Side-chain swaps in a nanobody against a bS18 acetyltransferase

The target is [ribosomal protein bS18]-alanine N-acetyltransferase from unclassified Nitrospirota.

Target sequence: MPEILIREMQVSDIPDVLQIEHMSFTTPWSKDAFLNEIHKLYSFTKVAVLGDNIIGYICINHIMDEGHILNLAVHPDFRRQGIATKLVEDVLNGFKEIDCRHLYLEVRVSNLEAKKFYERLGFRVMGTKKDYYTYPIEDAVIMMRGL

Starting nanobody, numbered sequentially along the chain: QVQLVESGGGLVQAGGSLRLSCAASGRTDSLEYMGWFRQAPGKEREIVGAIELAGGSTYYADSVRGRVTISRDYAQNTVYLQMNSLKPEDTAVYYCAAARYGFRKLAKQLKRWKYWGQGTQVTVSS

Predicted complex (target, then binder):
């Protein structure tokens, strides 16, 4: 059985990444948004690959001593198989022993599944941002963990 | 455990070329990155370049840009450093390194490179 590999996102991955993005979010990132993240100096992107198939991705930035998970998704057919965990853990391990002290993220207050997922990975609620999301308008929960 | 063994170092005239090899053995299936570093006398160890093993993406330091190429042998766990147009300033001990995790954009940060070879001397004469 091929195992799940984590590697850096490449421009050629973007069509498959976009397909997952559109299946996953009401306000999906554009092609240009993913292209920009691949090229930005302080942005870091990885994909999960099974065989030749892109099955998940993570986008994060690292500025000074803070990392921010900007986007995380897994193909619907591959959910609940620990792939999101593998992506987050790869990034956490990649930032250990450098000047990154915290990882932050936002989730919709209504997204209890994502909140529980991040709590299992050691993130804790640190506050909220009013009307952070659109379509529909909704507050965000801010979550953080140390490294 | 991972062991890294460099070879191919030696004396070369300025303008010449040299190919270094790094063979990895042991538990290499967990490695995501391999790279080359160098250290001249009295200077800090610095990255030369790195490769992501699964994706093949490479990084090269500005000081060697256009003069070096990192490649790998997919059948063997071996990474090569091809160096062309060598200068006396390239004289250093060259080290192979490997890492389980990381990002190409952060390759120059030494702390994440868990495994190191013993180094091979490259001397460039004028």
């Amino acid at each position: 059985m091929p195992e799940i590999l984590i590697r850096e996102m490449q421009v050629s991955d973007i069509p498959d990444v976009l397909q997952i993005e559109h299946m996953s979010f009401t306000t999906p990132w554009s092609k240009d948004a993913f292209l920009n993240e691949i090229h930005k100096l302080y942005s870091f992107t990885k994909v999960a690959v099974l065989g030749d198939n892109i099955i998940g991705y993570i986008c994060i930035n690292h500025i000074m001593d803070e990392g921010h998970i900007l986007n995380l998704a897994v193909h619907p057919d591959f959910r609940r198989q620990g792939i999101a965990t593998k992506l987050v853990e790869d990034v956490l391990n990649g930032f250990k022993e450098i000047d990154c002290r915290h990882l932050y993220l936002e989730v919709r207050v209504s997204n209890l599944e994502a909140k529980k997922f991040y709590e299992r990975l050691g993130f804790r609620v640190m506050g909220t941002k009013k009307d952070y999301y659109t379509y529909p308008i909704e507050d965000a929960v801010i979550m953080m963990r140390g490294l | 455990q991972v062991q890294l063994v460099e070879s191919g170092g030696g004396l070369v005239q300025a303008g010449g070329s040299l190919r270094l090899s790094c063979a990895a053995s042991g538990r290499t299936d967990s490695l995501e990155y391999m790279g080359w570093f160098r250290q001249a006398p009295g200077k800090e160890r610095e990255i030369v370049g790195a490769i992501e093993l699964a994706g093949g993406s490479t990084y090269y330091a500005d000081s060697v840009r256009g003069r070096v190429t990192i490649s790998r042998d997919y059948a063997q766990n071996t990474v090569y450093l091809q160096m062309n147009s060598l200068k006396p300033e390239d004289t250093a001990v060259y080290y192979c390194a490997a890492a389980r995790y990381g990002f190409r954009k952060l390759a120059k940060q030494l702390k994440r490179w868990k495994y190191w070879g013993q180094g091979t001397q490259v001397t460039v004469s004028s």

All structures and binding changes here come from a computational prediction for each variant, and none is measured.

Predicted binding of this binder to the target, given L106G, drops sharply. In the starting design, which is the first reference, L106 of CDR3 rests against target F44. Glycine removes that side chain and loosens the backbone, and the binder can no longer be placed reliably. Lost hydrophobic contact, a floppier loop or both could be responsible.

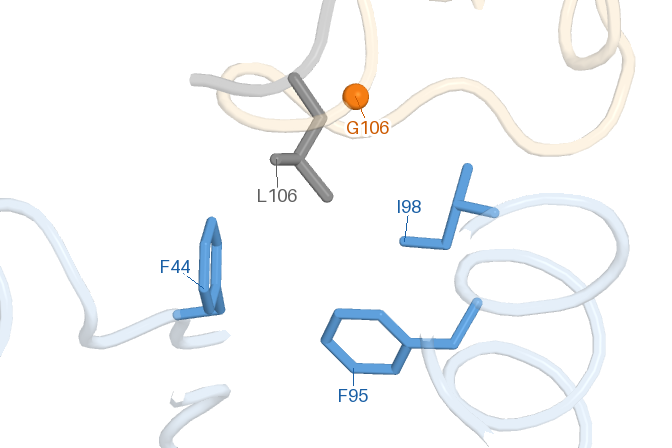
L106G overlaid on the reference pose, with the old side chain gray, the new residue orange and target F44, F95 and I98 blue. Throughout, dashed lines are the polar contacts of just the one model drawn; the discussion ignores those that don't recur across predictions.

With E32L, predicted binding weakens. E32 in CDR1 forms a salt bridge with target K46 while sitting near the like-charged target D90. Leucine only grazes D90. Binder Y33 and S57 gain hydrogen bonds to target K46 and Q10 respectively, while binder Y101 leaves D90. The salt bridge seems worth more than relief from the nearby repulsion.

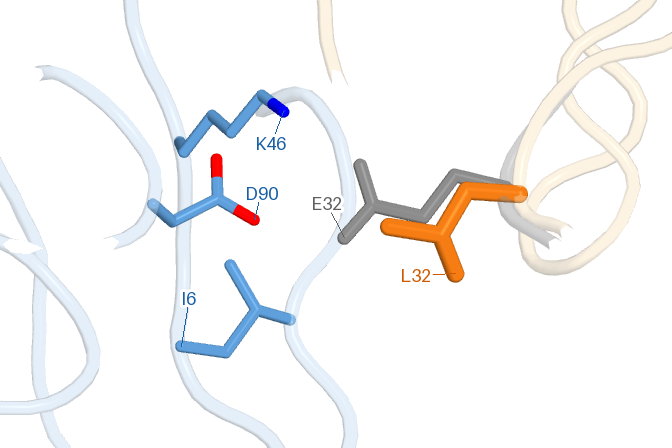
E32L beside target I6, K46 and D90.

Judged against the reference, the E52H variant's modelled hold on the target is far looser. E52 in CDR2 lies along target R7 and E8 and hydrogen-bonds to the E8 backbone, despite sharing that residue's charge. Histidine yields no dependable binding arrangement. Its ring may be unable to reproduce the backbone bond.

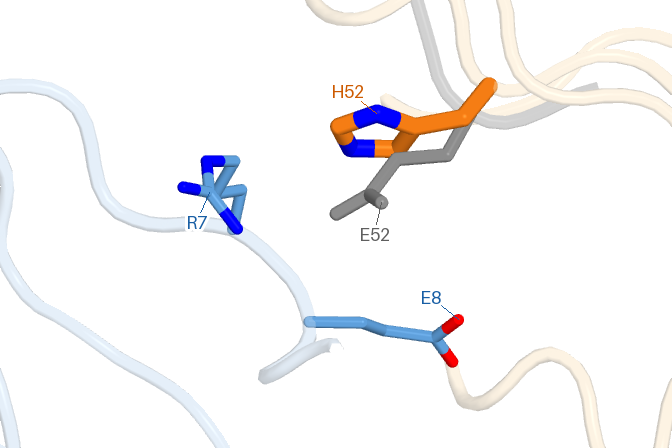
E52H with target R7 and E8.

Given Y101W, the binder's computed binding to the target drops. Y101 in CDR3 sits against target helix residues D90 and N93. Tryptophan hydrogen-bonds to the D90 backbone and covers target G94 and F95. Meanwhile, binder G102 loses its backbone bond to target K46, and binder F103 trades target V91 and F95 for E8. The larger ring appears to gain its contacts at its neighbours' expense.

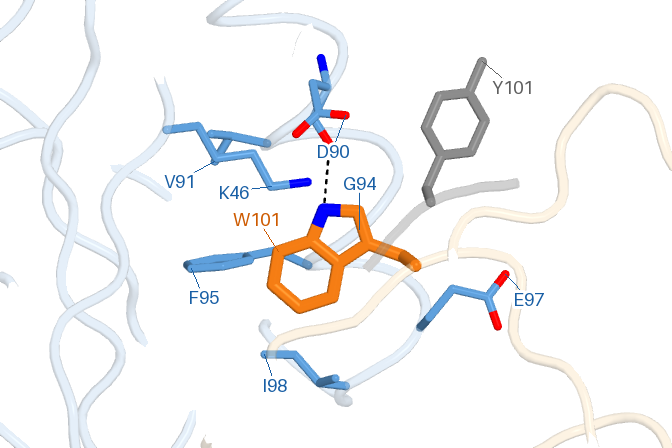
Y101W among target K46, D90, V91, G94 and F95.

With L106I, predicted binding weakens greatly. Where leucine in CDR3 meets target F44, isoleucine leaves the whole complex uncertain. The two have the same size and similar hydrophobicity, but isoleucine branches closer to the backbone. Together with the glycine result, this suggests that leucine's particular shape matters.

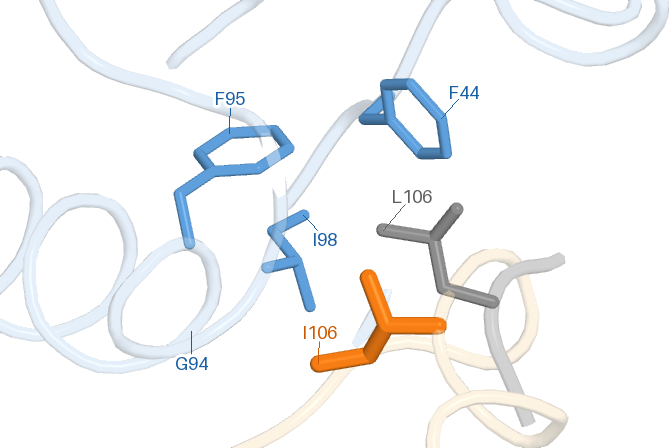
L106I overlaid on the reference pose, near target F44, F95 and I98.

Against the reference, the R112E variant's expected hold is much looser. R112 in CDR3 only brushes target I98, yet glutamate here leaves no trustworthy placement for the binder. So light a contact does not explain the loss, though repulsion from the acidic target residues E97 and D99 is plausible.

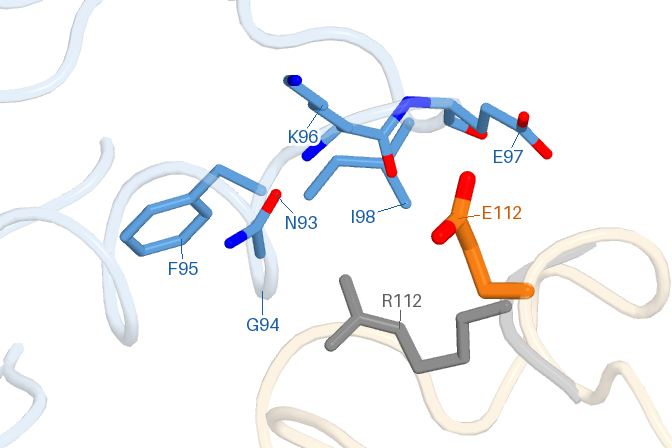
R112E overlaid on the reference pose, facing target G94, K96, E97 and I98.

Predicted binding to the target, given R112L, rises. In place of arginine's glancing touch, leucine settles against target E97 and I98, and binder Y101 gains a hydrogen bond to target N93. A compact nonpolar side chain probably suits I98 and the carbon stem of E97 at this helix end. The R112L variant becomes the reference.

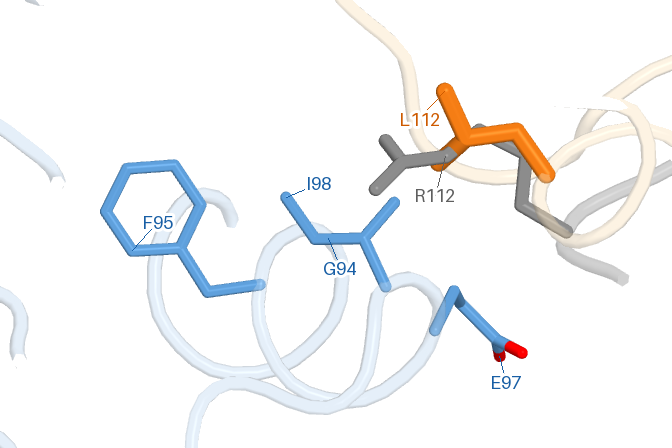
R112L beside target G94, F95, E97 and I98.

With F103K, modelled binding weakens severely. F103 in CDR3 nestles among target F44, K46, V91, G94 and F95, and with lysine there the prediction finds no convincing complex. The swap likely puts a charge into a mostly nonpolar pocket, next to the target's own lysine, while removing the ring that filled it.

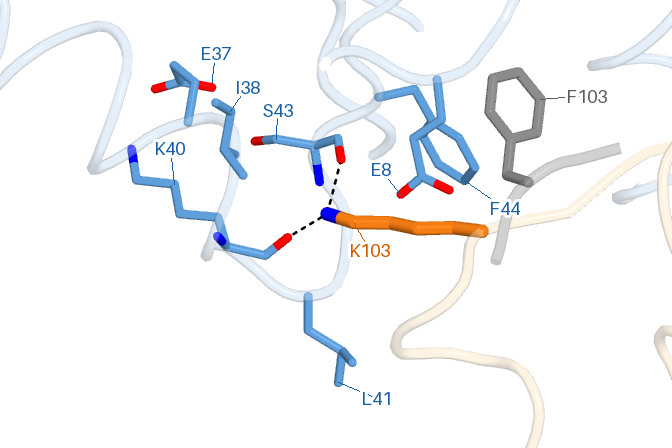
F103K with target E8, E37, I38, L41 and F44.

Compared with the reference, the Y101T variant's predicted hold is far looser. Binder Y101 now lies over target D90, N93 and G94 and hydrogen-bonds to N93. Threonine still touches N93 but bonds to the side chain and backbone of D90. Among other shifts, binder F103 leaves target G94, binder K105 loses its bond to the target E37 backbone, and binder D29 approaches the like-charged target E3. The cost may lie in this wider rearrangement.

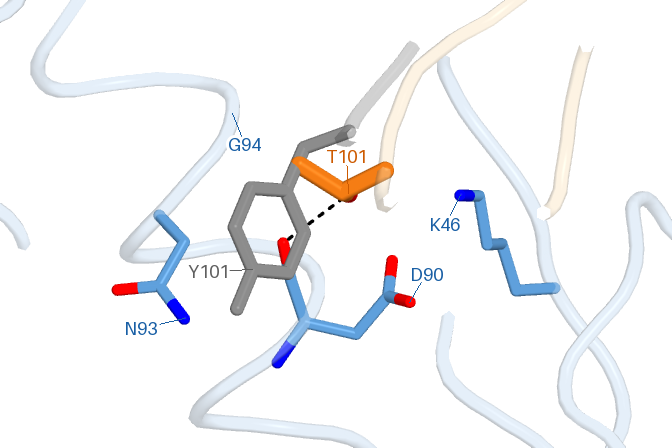
Y101T with target K46, D90, N93 and G94.

Given L112Y, computed binding drops steeply. Tyrosine at this CDR3 position keeps contact with target I98 and hydrogen-bonds to target D99, but gives up target E97. Binder Y101 moves off target N93 toward K46 and F95, and binder G55 loses its backbone bond to target Q10. Accommodating the bulkier ring seems to shift the binder away from useful contacts.

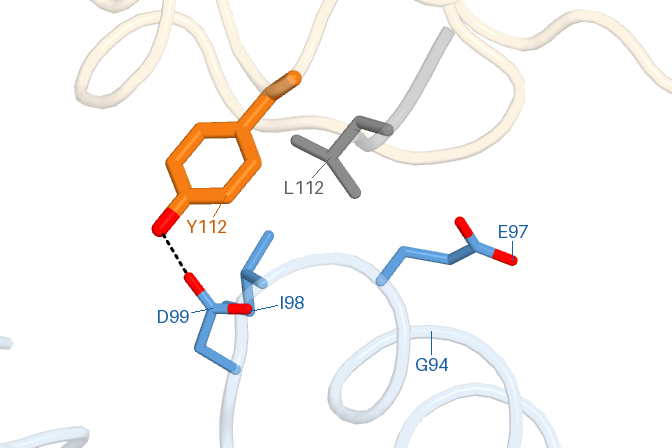
L112Y near target G94, E97, I98 and D99.

With Y101R, expected binding weakens markedly. Arginine still leans on target N93 but lacks tyrosine's hydrogen bond to it and its contact with target D90 and G94. Binder F103 also leaves G94, while binder A54 picks up target L5. No salt bridge to D90 appears, so the flexible cation apparently offers little in exchange for the ring.

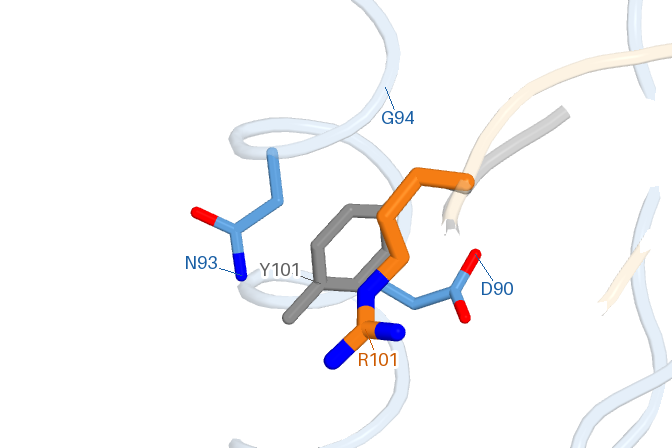
Y101R beside target D90, N93 and G94.

Judged against the reference, the Y101D variant's computed hold is much looser. Tyrosine's contacts along the target helix give way to a complex with no well-defined arrangement. Aspartate would bring a negative charge close to target D90, so repulsion probably adds to the loss of contact.

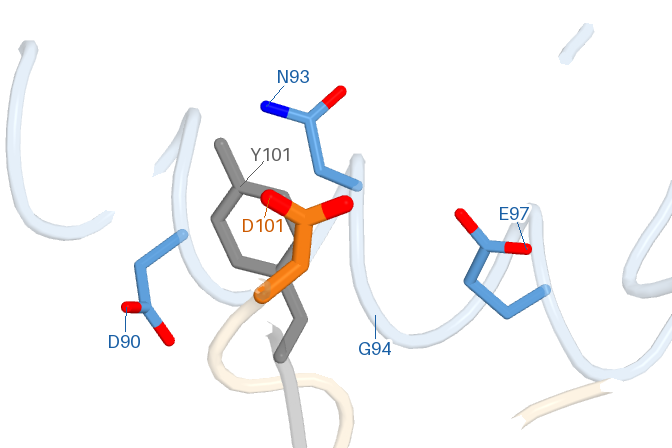
Y101D overlaid on the reference pose, with target D90, N93, G94 and E97.

Predicted binding, given F103D, falls a long way. Without the binder's phenyl ring between target F44, V91 and F95, the docking is again unreliable. Even with target K46 nearby, a negative charge is no remedy where a positive one failed, which points to a need for nonpolar bulk.

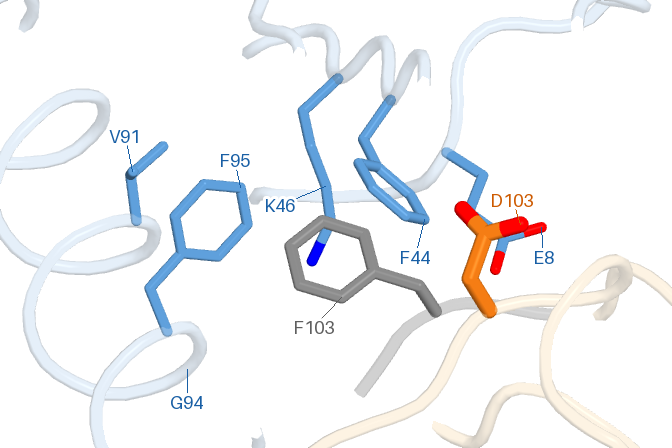
F103D among target F44, K46, V91, G94 and F95.

With S57L, predicted binding improves. S57 in CDR2 has no lasting contact with the target, whereas leucine reaches target E8 and Q10. Both are polar at their tips, but their methylene groups offer a surface that leucine can cover, which may account for the gain. The reference now carries S57L/R112L.

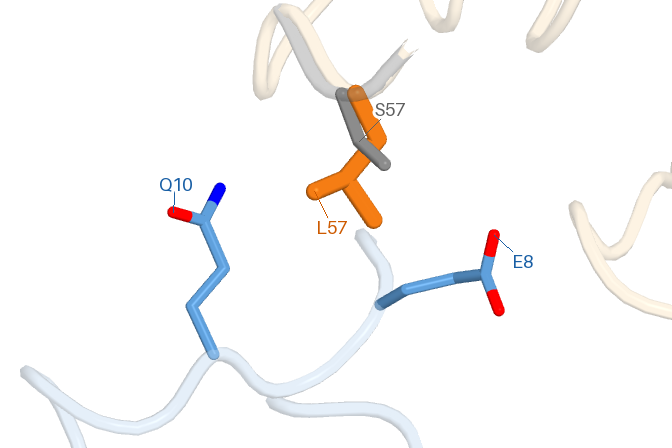
S57L with target E8 and Q10.

Against this reference, the E52S variant's modelled hold is looser. Serine in CDR2 loses glutamate's contact with target R7 and E8, including the backbone hydrogen bond, while binder K105 gains contact with target L41. As at binder position 32, the glutamate's interactions appear to outweigh its closeness to another acid.

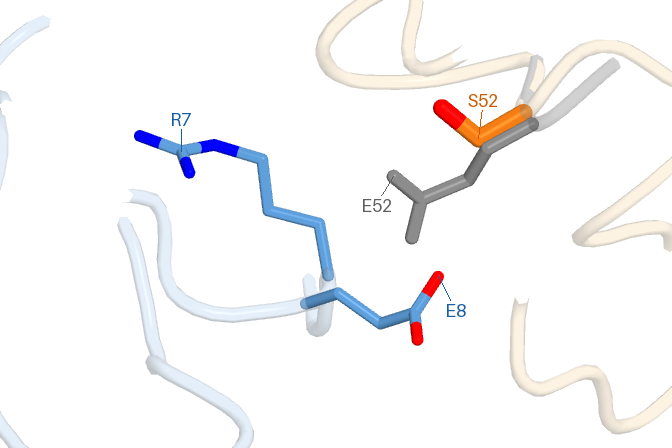
E52S beside target R7 and E8.

Given G55K, expected binding to the target drops heavily. G55 in CDR2 hydrogen-bonds through its backbone to target Q10. Lysine loses that bond and lies against target R7, bringing positive charges together. Binder A54 gains target L5, but binder L57 slips off target E8 and binder Y101 loses its bond to target N93. Repulsion and the loss of glycine's backbone freedom may both contribute.

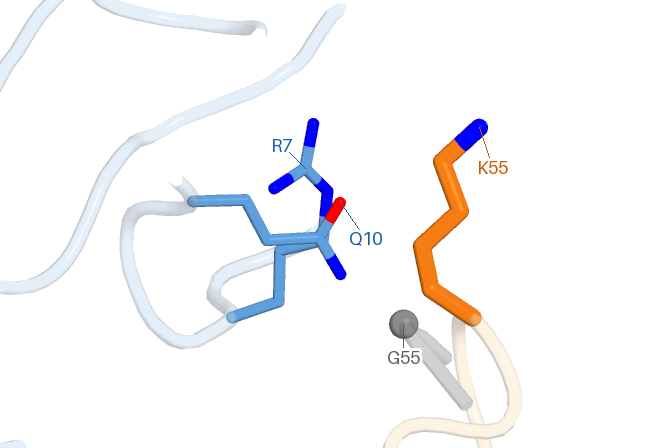
G55K with target R7 and Q10.

With Y101T, now made on the S57L/R112L reference, predicted binding holds about steady. Threonine touches target D90 and G94 but lacks tyrosine's contact and hydrogen bond with target N93. The same swap was very costly earlier, so neither the ring nor that bond is always required. Binder L57 may steady the complex enough to tolerate threonine, though the contacts do not establish this. The reference keeps Y101.

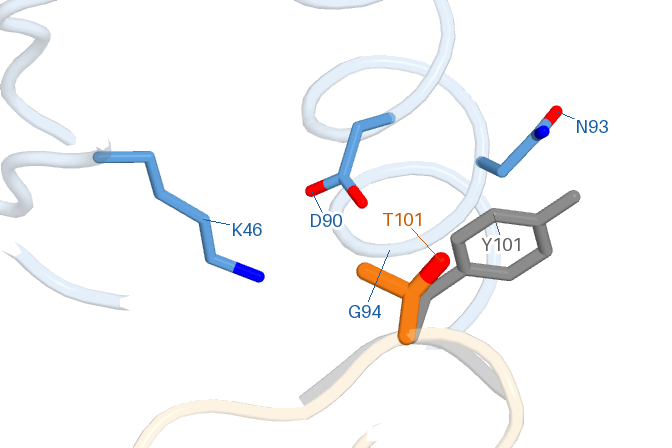
Y101T near target K46, D90, N93 and G94.

Judged against the reference, the K111R variant's predicted hold is firmer. Lysine and arginine at this CDR3 position both form a salt bridge with target D99, so the contacts do not explain the difference. Arginine's flat guanidinium group may pair with the carboxylate in a better geometry. The swap is kept.

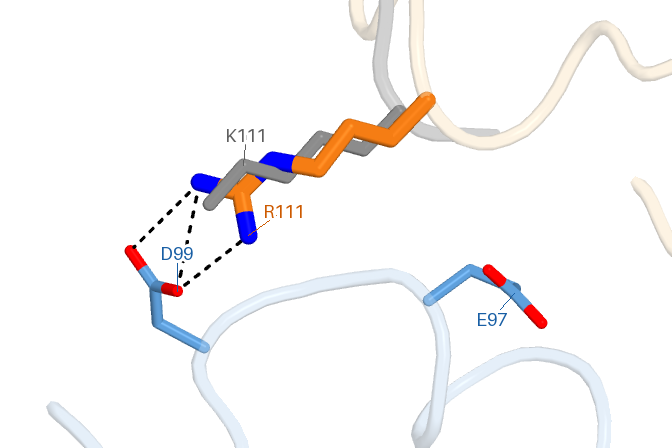
K111R beside target E97 and D99.

The best design overall is S57L/K111R/R112L, with a confidently modelled interface and far better predicted binding than the start.

Final sequence: QVQLVESGGGLVQAGGSLRLSCAASGRTDSLEYMGWFRQAPGKEREIVGAIELAGGLTYYADSVRGRVTISRDYAQNTVYLQMNSLKPEDTAVYYCAAARYGFRKLAKQLRLWKYWGQGTQVTVSS

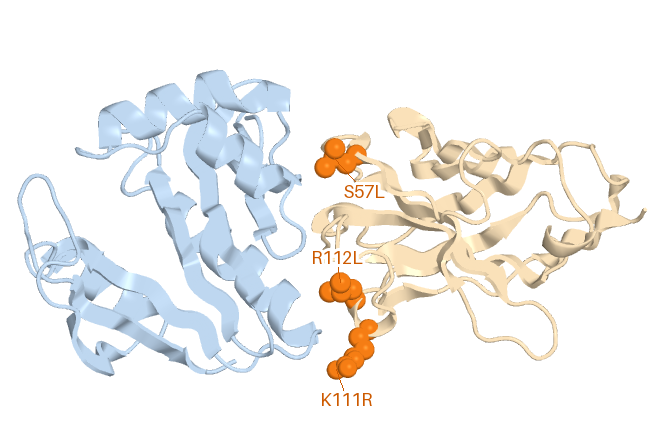
The whole final complex, with the target pale blue, the binder pale orange and the S57L/K111R/R112L side chains as orange spheres.

The predictions favor a binder whose CDR3 covers the target's nonpolar patch around F44, V91, F95 and I98, with phenylalanine at binder position 103 and leucines at 106 and 112. Bonds involving backbone surround this core: binder G102 and R104 use their own backbones to reach target K46 and E8, and binder K105 bonds to the target backbone at E37, I38, K40 and S43. Tyrosine is the safest choice at binder 101, where threonine is tolerated only in the design carrying L57.

Around the edge, they favor binder E32 facing target K46, binder R111 facing target D99, and binder E52, G55 and L57 along target R7, E8 and Q10. They disfavor charge at binder 101 or 103, tryptophan at 101, glycine or even isoleucine at 106, glutamate or tyrosine at 112, and lysine at 55. They also argue against removing a well-connected glutamate merely because a target acid lies nearby.